# Mutating a minibinder against acetylglutamate kinase

A tyrosine projects from a helix of acetylglutamate kinase from Chloroflexota, amid an alanine-rich surface beside an exposed strand edge. This is the site for a 71-residue minibinder. All structures and binding outcomes here are computed predictions, with nothing measured in the lab.

Target sequence: MRILKLGGNEIDDPTWLARLVAVIQTMVNVNDVPILVHGGGKEIGQLQVALGGEPQFVAGLRVTDQTALKAATMVLCGMVSTRLVAALNAVGVEALGLSGVDRNLVYATRLEHAAGDLGAVGKPARIRATVLYEALAADVVPVLAPLCADGVGGTLNVNADVFAGAIAAAVGADEAVFISNVPGVLVDGVVAPRLNTDDIQALIANGTISGGMIPKVESALSGLQAGVKIVRITNIDQLDAGTIIEAA

Starting binder: MYLEVDVDIDENGKLIISVEFESDDKGSKAVKRLREFLEKWRKNGDKGIEDKNEELSKLVIEVYKEHLRKR

The binder's first strand pairs with the target backbone through Val5, Val7 and Ile9, while its Glu4, Asp6 and Asp8 form salt bridges with target Arg128 and Arg126. Its second helix lies across that tyrosine, target Tyr133. Each design is built from and compared with the baseline, meaning the best design so far.

## Design 1: S57D+I61V+K65M

Binder Ser57 touches target Tyr133 and hydrogen-bonds to the Val171 backbone. Binder Ile61 rests against target Tyr133, Leu136 and Ala137, and binder Lys65 against Ala137. My guess from the prediction is that these mutations greatly weaken binding. No reliable bound arrangement emerges. A partly buried charge at 57 or reduced packing at 61 could be responsible.

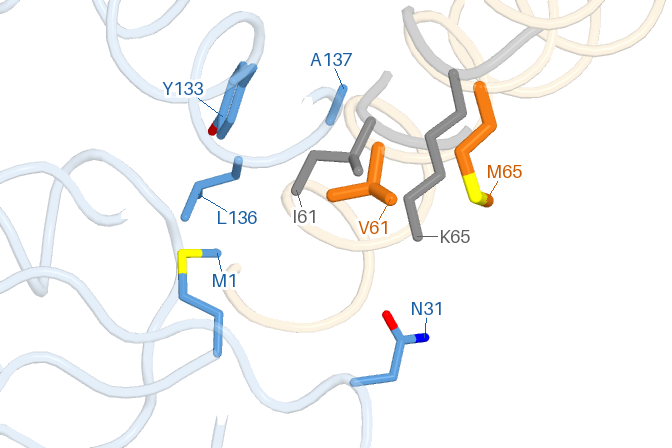
I61V and K65M overlaid on the baseline pose near target Tyr133, Leu136 and Ala137, with old side chains gray, new ones orange and target residues blue. Only one of the repeated predictions is pictured each time, with dashes for its possible hydrogen bonds; only those that persist from model to model count as bonds in the text.

## Design 2: I61F+K65I

Binder Ile61 and Lys65, which share target Ala137, both get different hydrophobic side chains. The likely effect is that predicted binding gets much weaker. The binder cannot be placed with confidence, perhaps because a rigid ring fits poorly where isoleucine sat.

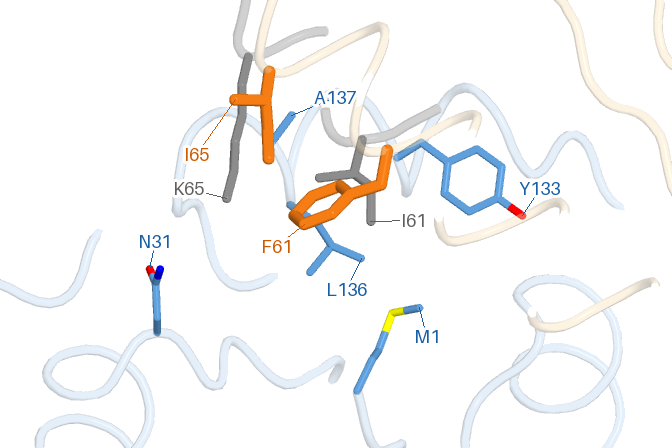
I61F and K65I beside target Tyr133, Leu136 and Ala137.

## Design 3: N53L+S57L

Binder Asn53 hydrogen-bonds to the target backbone at Ala169 and Ala170, as binder Ser57 does at Val171. Predicted outcome: the pair strongly destabilizes the complex, leaving its geometry uncertain. Leucine side chains cannot make those bonds, and the added bulk may crowd the helix.

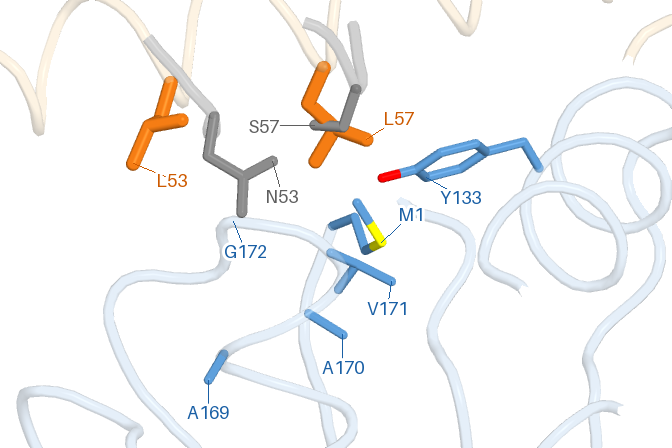
N53L and S57L overlaid on the baseline pose near target Tyr133 and Ala169 through Gly172.

## Design 4: E4V+V5A+Y64F

Binder Glu4 pairs with target Arg128, binder Val5 meets target Ala129 and Tyr133, and binder Tyr64 covers target Thr130, Tyr133 and Glu134. I expect this combination to weaken binding sharply. The model settles on no clear placement. Losing a salt bridge and trimming a packed valine are both plausible costs.

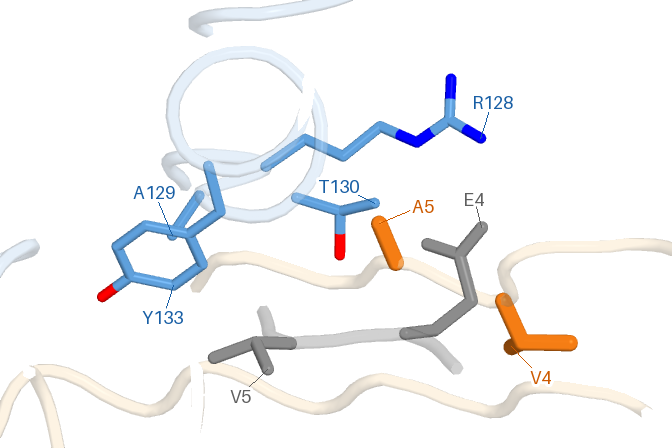
V5A and E4V overlaid on the baseline pose near target Arg128, Ala129, Thr130 and Tyr133.

## Design 5: I9L+E54N

Binder Ile9 lies against target Pro124 and Ala125, while binder Glu54 sits near the like charge of target Asp174. The predicted effect is that binding gets neither stronger nor weaker, so the baseline stays. Leu9 keeps the backbone bond to Ala125 and shifts onto target Ile127 and Ala166. Asn54 hydrogen-bonds to target Asp174 and the Gly172 backbone, with no evident net benefit.

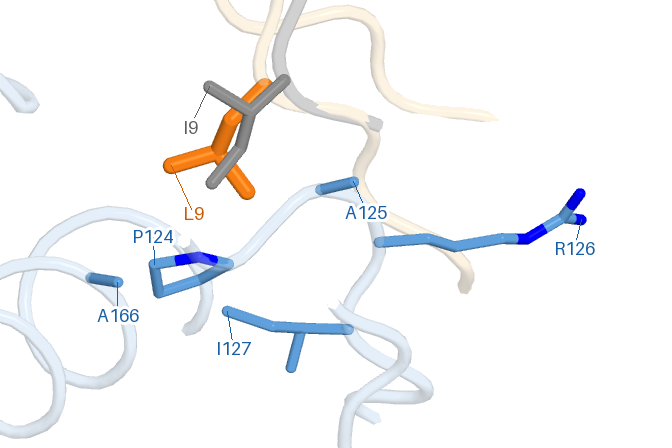
I9L among target Pro124, Ala125, Ile127 and Ala166.

## Design 6: I9N+E54N

Binder Glu54, near target Asp174, again becomes asparagine, and so does binder Ile9, beside target Pro124 and Ala125. Computed outcome: the complex is greatly destabilized. Asn9 retains the backbone bond but loses the packing, and binder Asp8 loses its salt bridge to target Arg126. Only position 9 differs from design 5, suggesting that this spot needs a hydrophobic side chain.

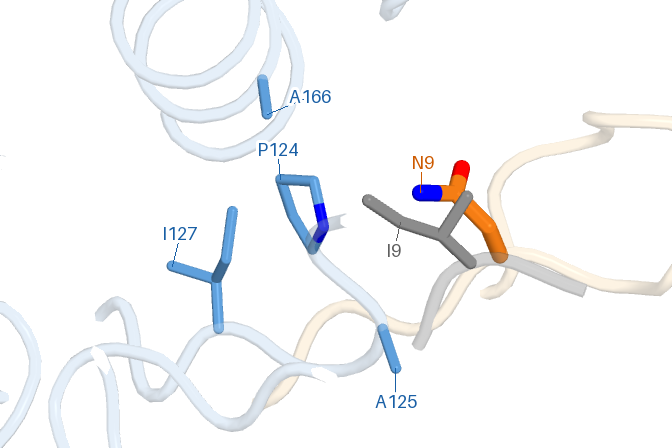
I9N among target Pro124, Ala125, Ile127 and Ala166.

## Design 7: V7I+L68V

Binder Val7 pairs with the backbone of target Ile127 and touches Ala170, while binder Leu68 reaches target Ala137 and Ala138. My reading of the prediction is that binding weakens greatly. Ile7 keeps its contacts, but Val68 has no lasting ones, and binder Val5 loses a backbone bond to target Thr130. Shorter reach at 68 or a disturbed strand could explain it.

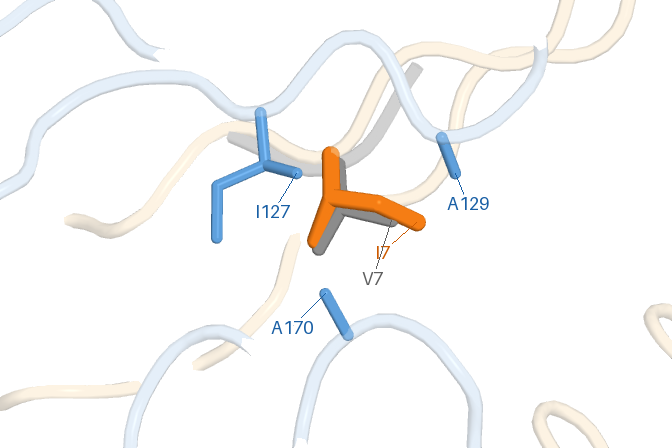
V7I beside target Ile127, Ala129 and Ala170.

## Design 8: L3Q+E54H

Binder Leu3 grazes target Thr130, and binder Glu54 neighbors target Asp174. The likely effect is much weaker predicted binding. No dependable pose results, and the sparse original contacts do not explain why.

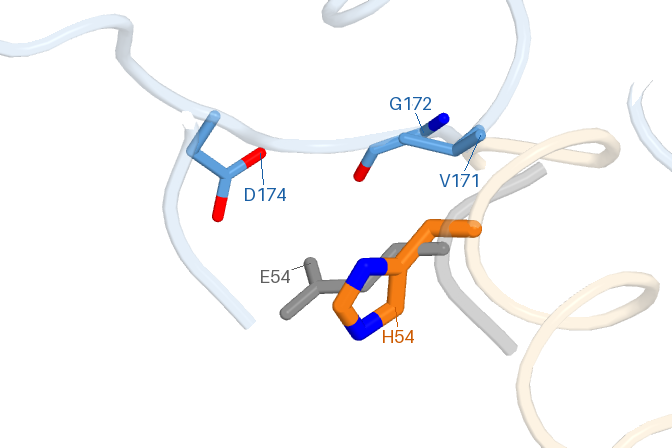
E54H near target Val171, Gly172 and Asp174.

## Design 9: N53L+V60S

Binder Asn53 bonds to the backbone of target Ala169 and Ala170, and binder Val60 leans on target Tyr133. Predicted outcome: the pair stabilizes the complex and enters the baseline.

Leu53 lies against target Ala170 and Gly172, Ser60 still meets Tyr133, and binder Ile9 shifts onto target Ile127. Nonpolar contact may compensate for the lost hydrogen bonds, though neither mutation is isolated. Since design 3 also contains N53L, its leucine at 57 becomes the likelier culprit there.

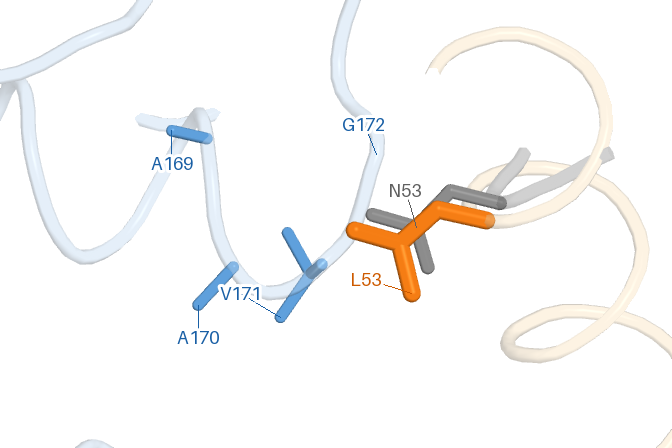
N53L beside target Ala169, Ala170, Val171 and Gly172.

## Design 10: E11M+L56V

Binder Glu11 and Leu56 only brush target Lys123 and Tyr133, respectively. I expect these mutations to weaken binding. Met11 makes no consistent contact, and Val56 stays marginal. The contacts explain little, though lost charge attraction or valine's lower helix propensity might contribute.

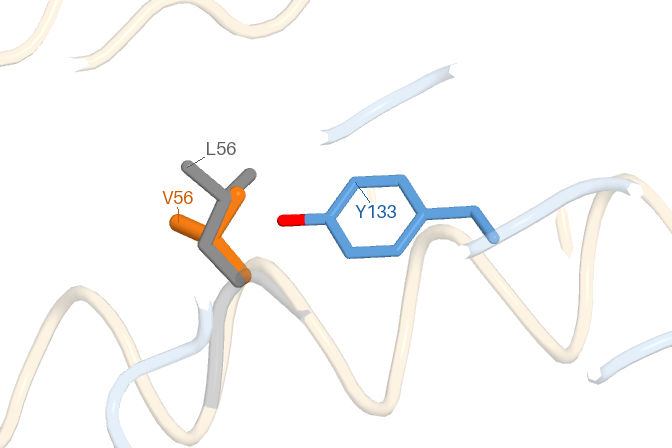
L56V near target Tyr133.

## Design 11: I9S+I61F

Binder Ile9 now meets target Ile127 and Ala166, and binder Ile61 still sits against target Tyr133, Leu136 and Ala137. The modelled effect is that binding gets far weaker, with no convincing placement. Both mutations echo earlier losses, with a polar residue at 9 and a ring at 61, so either could be responsible.

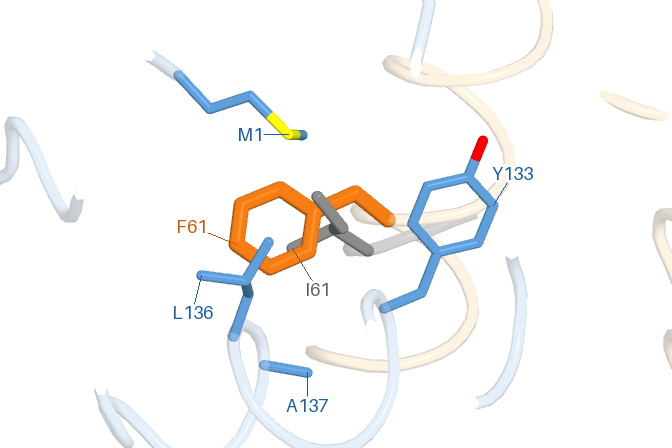
I61F beside target Tyr133, Leu136 and Ala137.

## Design 12: V7Y+Y64F

Binder Val7 touches target Ala170, and binder Tyr64 spans target Thr130, Tyr133 and Glu134. Computed outcome: the pair destabilizes the complex. Phe64 keeps the same partners, while Tyr7 adds packing with target Ile127 and Ala169. Binder Ile9 loses Ile127, so the larger residue at 7 may be displacing it.

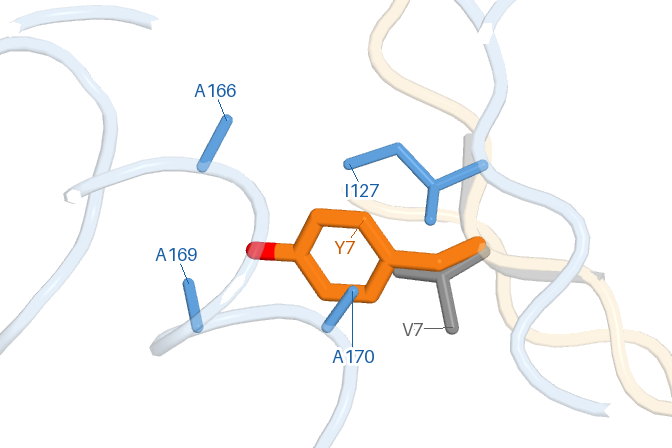
V7Y among target Ile127, Ala166, Ala169 and Ala170.

## Design 13: E54Q+Y64F

Binder Glu54 touches target Gly172 near Asp174, and binder Tyr64 covers target Thr130, Tyr133 and Glu134. My guess from the model is that this pair strengthens binding, and it joins the baseline.

Both residues keep their packing, but neither Gln54 nor binder Asp51 now puts a negative charge close to Asp174. Binder Leu3 gains a backbone hydrogen bond to target Thr130, and binder Glu11 a salt bridge to target Lys123. Reduced repulsion may help, although removing that charge brings no net gain in design 5, and Phe64 may also contribute.

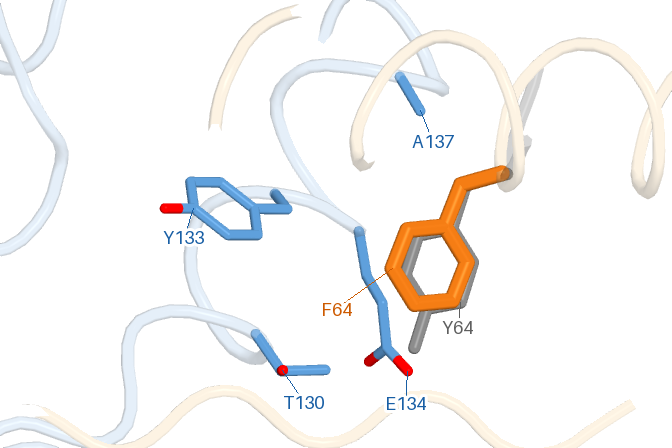
Y64F against target Thr130, Tyr133, Glu134 and Ala137.

## Design 14: L3V+Q54N

Binder Leu3 bonds through its backbone to target Thr130, and binder Gln54 rests on target Gly172. The expected effect is that binding gets much weaker. Asn54 adds a hydrogen bond to the Gly172 backbone, but the Thr130 bond and binder Glu11's salt bridge disappear. Asn54 is tolerated in design 5, which points tentatively toward Val3.

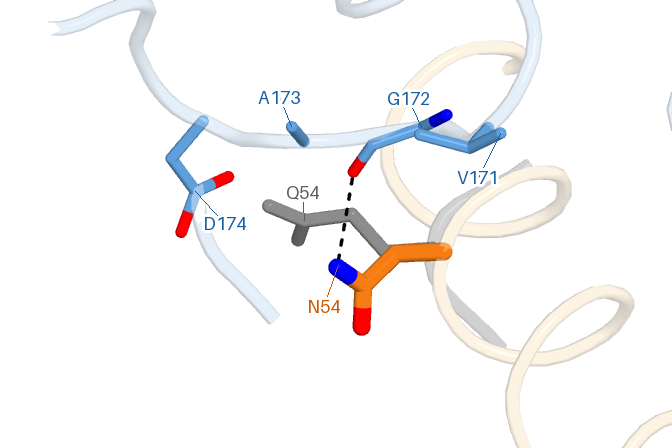
Q54N beside target Val171, Gly172, Ala173 and Asp174.

## Design 15: S57N+L68F

Binder Ser57 touches target Tyr133 and bonds to the Val171 backbone, while binder Leu68 meets target Ala137 and Ala138. Predicted outcome: the pair destabilizes the complex. Phe68 adds contact with target Glu134, but Asn57 loses the Val171 bond, and binder Glu11 loses its salt bridge. Position 57 may have little room for anything larger than serine.

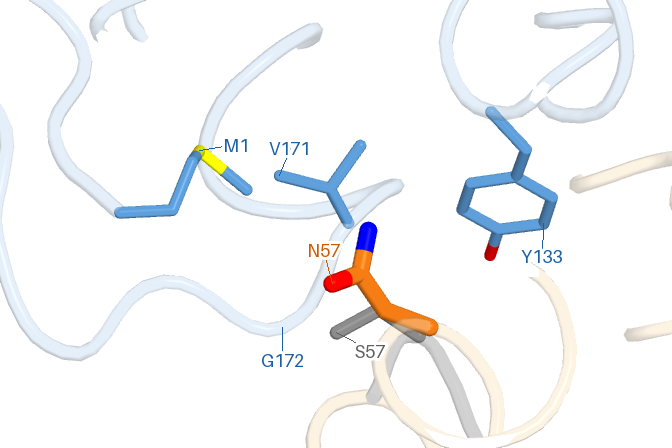
S57N near target Tyr133, Val171 and Gly172.

## Design 16: L15S+L53F

In this baseline, binder Leu15 skims target Ala169, and binder Leu53 lightly contacts target Ala169 through Gly172. I expect these mutations to weaken binding. Ser15 grazes target Ala226, Phe53 rests on Gly172, binder Ile9 slips from target Ile127 to Ala125, and binder Glu11's salt bridge goes. The ring may shift the binder, or serine may loosen its fold.

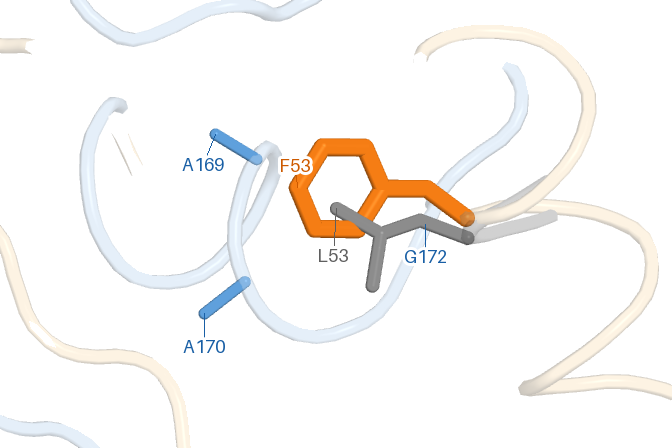
L53F beside target Ala169, Ala170 and Gly172.

## Design 17: S57G+F64L+L68R

Binder Ser57 contacts target Tyr133 and Val171, binder Phe64 covers target Thr130, Tyr133 and Glu134, and binder Leu68 meets target Ala137 and Ala138. Modelled outcome: the combination stabilizes the complex and becomes the baseline.

Gly57 makes only faint contact, Leu64 keeps Tyr133 and Glu134, and Arg68 keeps both alanines, plausibly through its aliphatic stem. Binder Leu3 loses its bond to Thr130. The contacts do not explain the gain, though smaller residues at 57 and 64 might let the helix seat more comfortably.

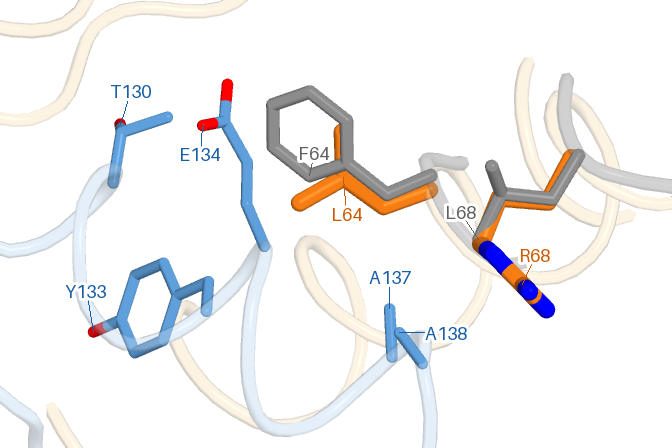
F64L and L68R along target Thr130, Tyr133, Glu134, Ala137 and Ala138.

## Design 18: K43R+K58R

Binder Lys43 has no regular target contact, and binder Lys58 just reaches target Asp174. The likely effect is that predicted binding stays about the same, so neither mutation is kept. Arg43 remains out of contact, while Arg58 forms a salt bridge with Asp174, whose benefit may be offset by the cost of shedding water.

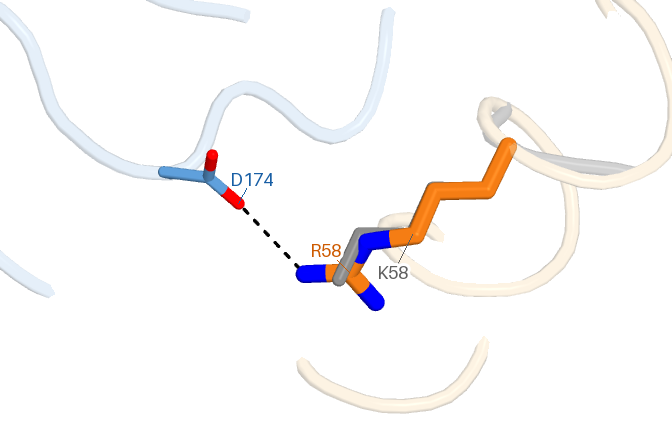
K58R near target Asp174.

## What this target wants from a binder

Design 17 is the overall best, predicted to bind far better than the start and with a confidently modelled interface. It carries N53L+E54Q+S57G+V60S+Y64L+L68R.

Final binder: MYLEVDVDIDENGKLIISVEFESDDKGSKAVKRLREFLEKWRKNGDKGIEDKLQELGKLSIEVLKEHRRKR

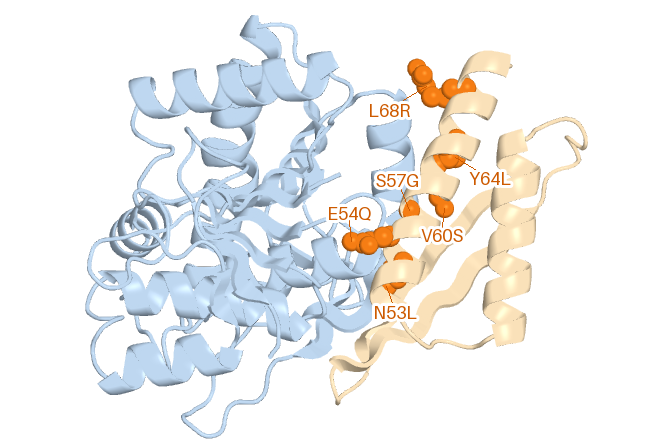
The final complex, with the target pale blue, the binder pale orange and side chains that differ from the start as orange spheres.

The predictions favor a binder strand that pairs with target Ala125, Ile127 and Ala129. It carries valines at 5 and 7 and isoleucine or leucine at 9, the clearest single preference. Acidic binder residues at 4, 6, 8 and 11 face target Arg128, Arg126 and Lys123.

On the binder helix, they favor Ile61 and Leu64 around target Tyr133, with serine tolerated at 60, and side chains at 65 and 68 long enough to reach target Ala137. Near target Gly172, the preferred binder combination is leucine at 53, neutral glutamine at 54 and glycine or serine at 57.

They disfavor polar residues at binder position 9, larger residues at 7 or 57, phenylalanine at 61 and valine at 68. Apart from position 9, these warnings rest on combined mutations, so treat them as leads to test individually.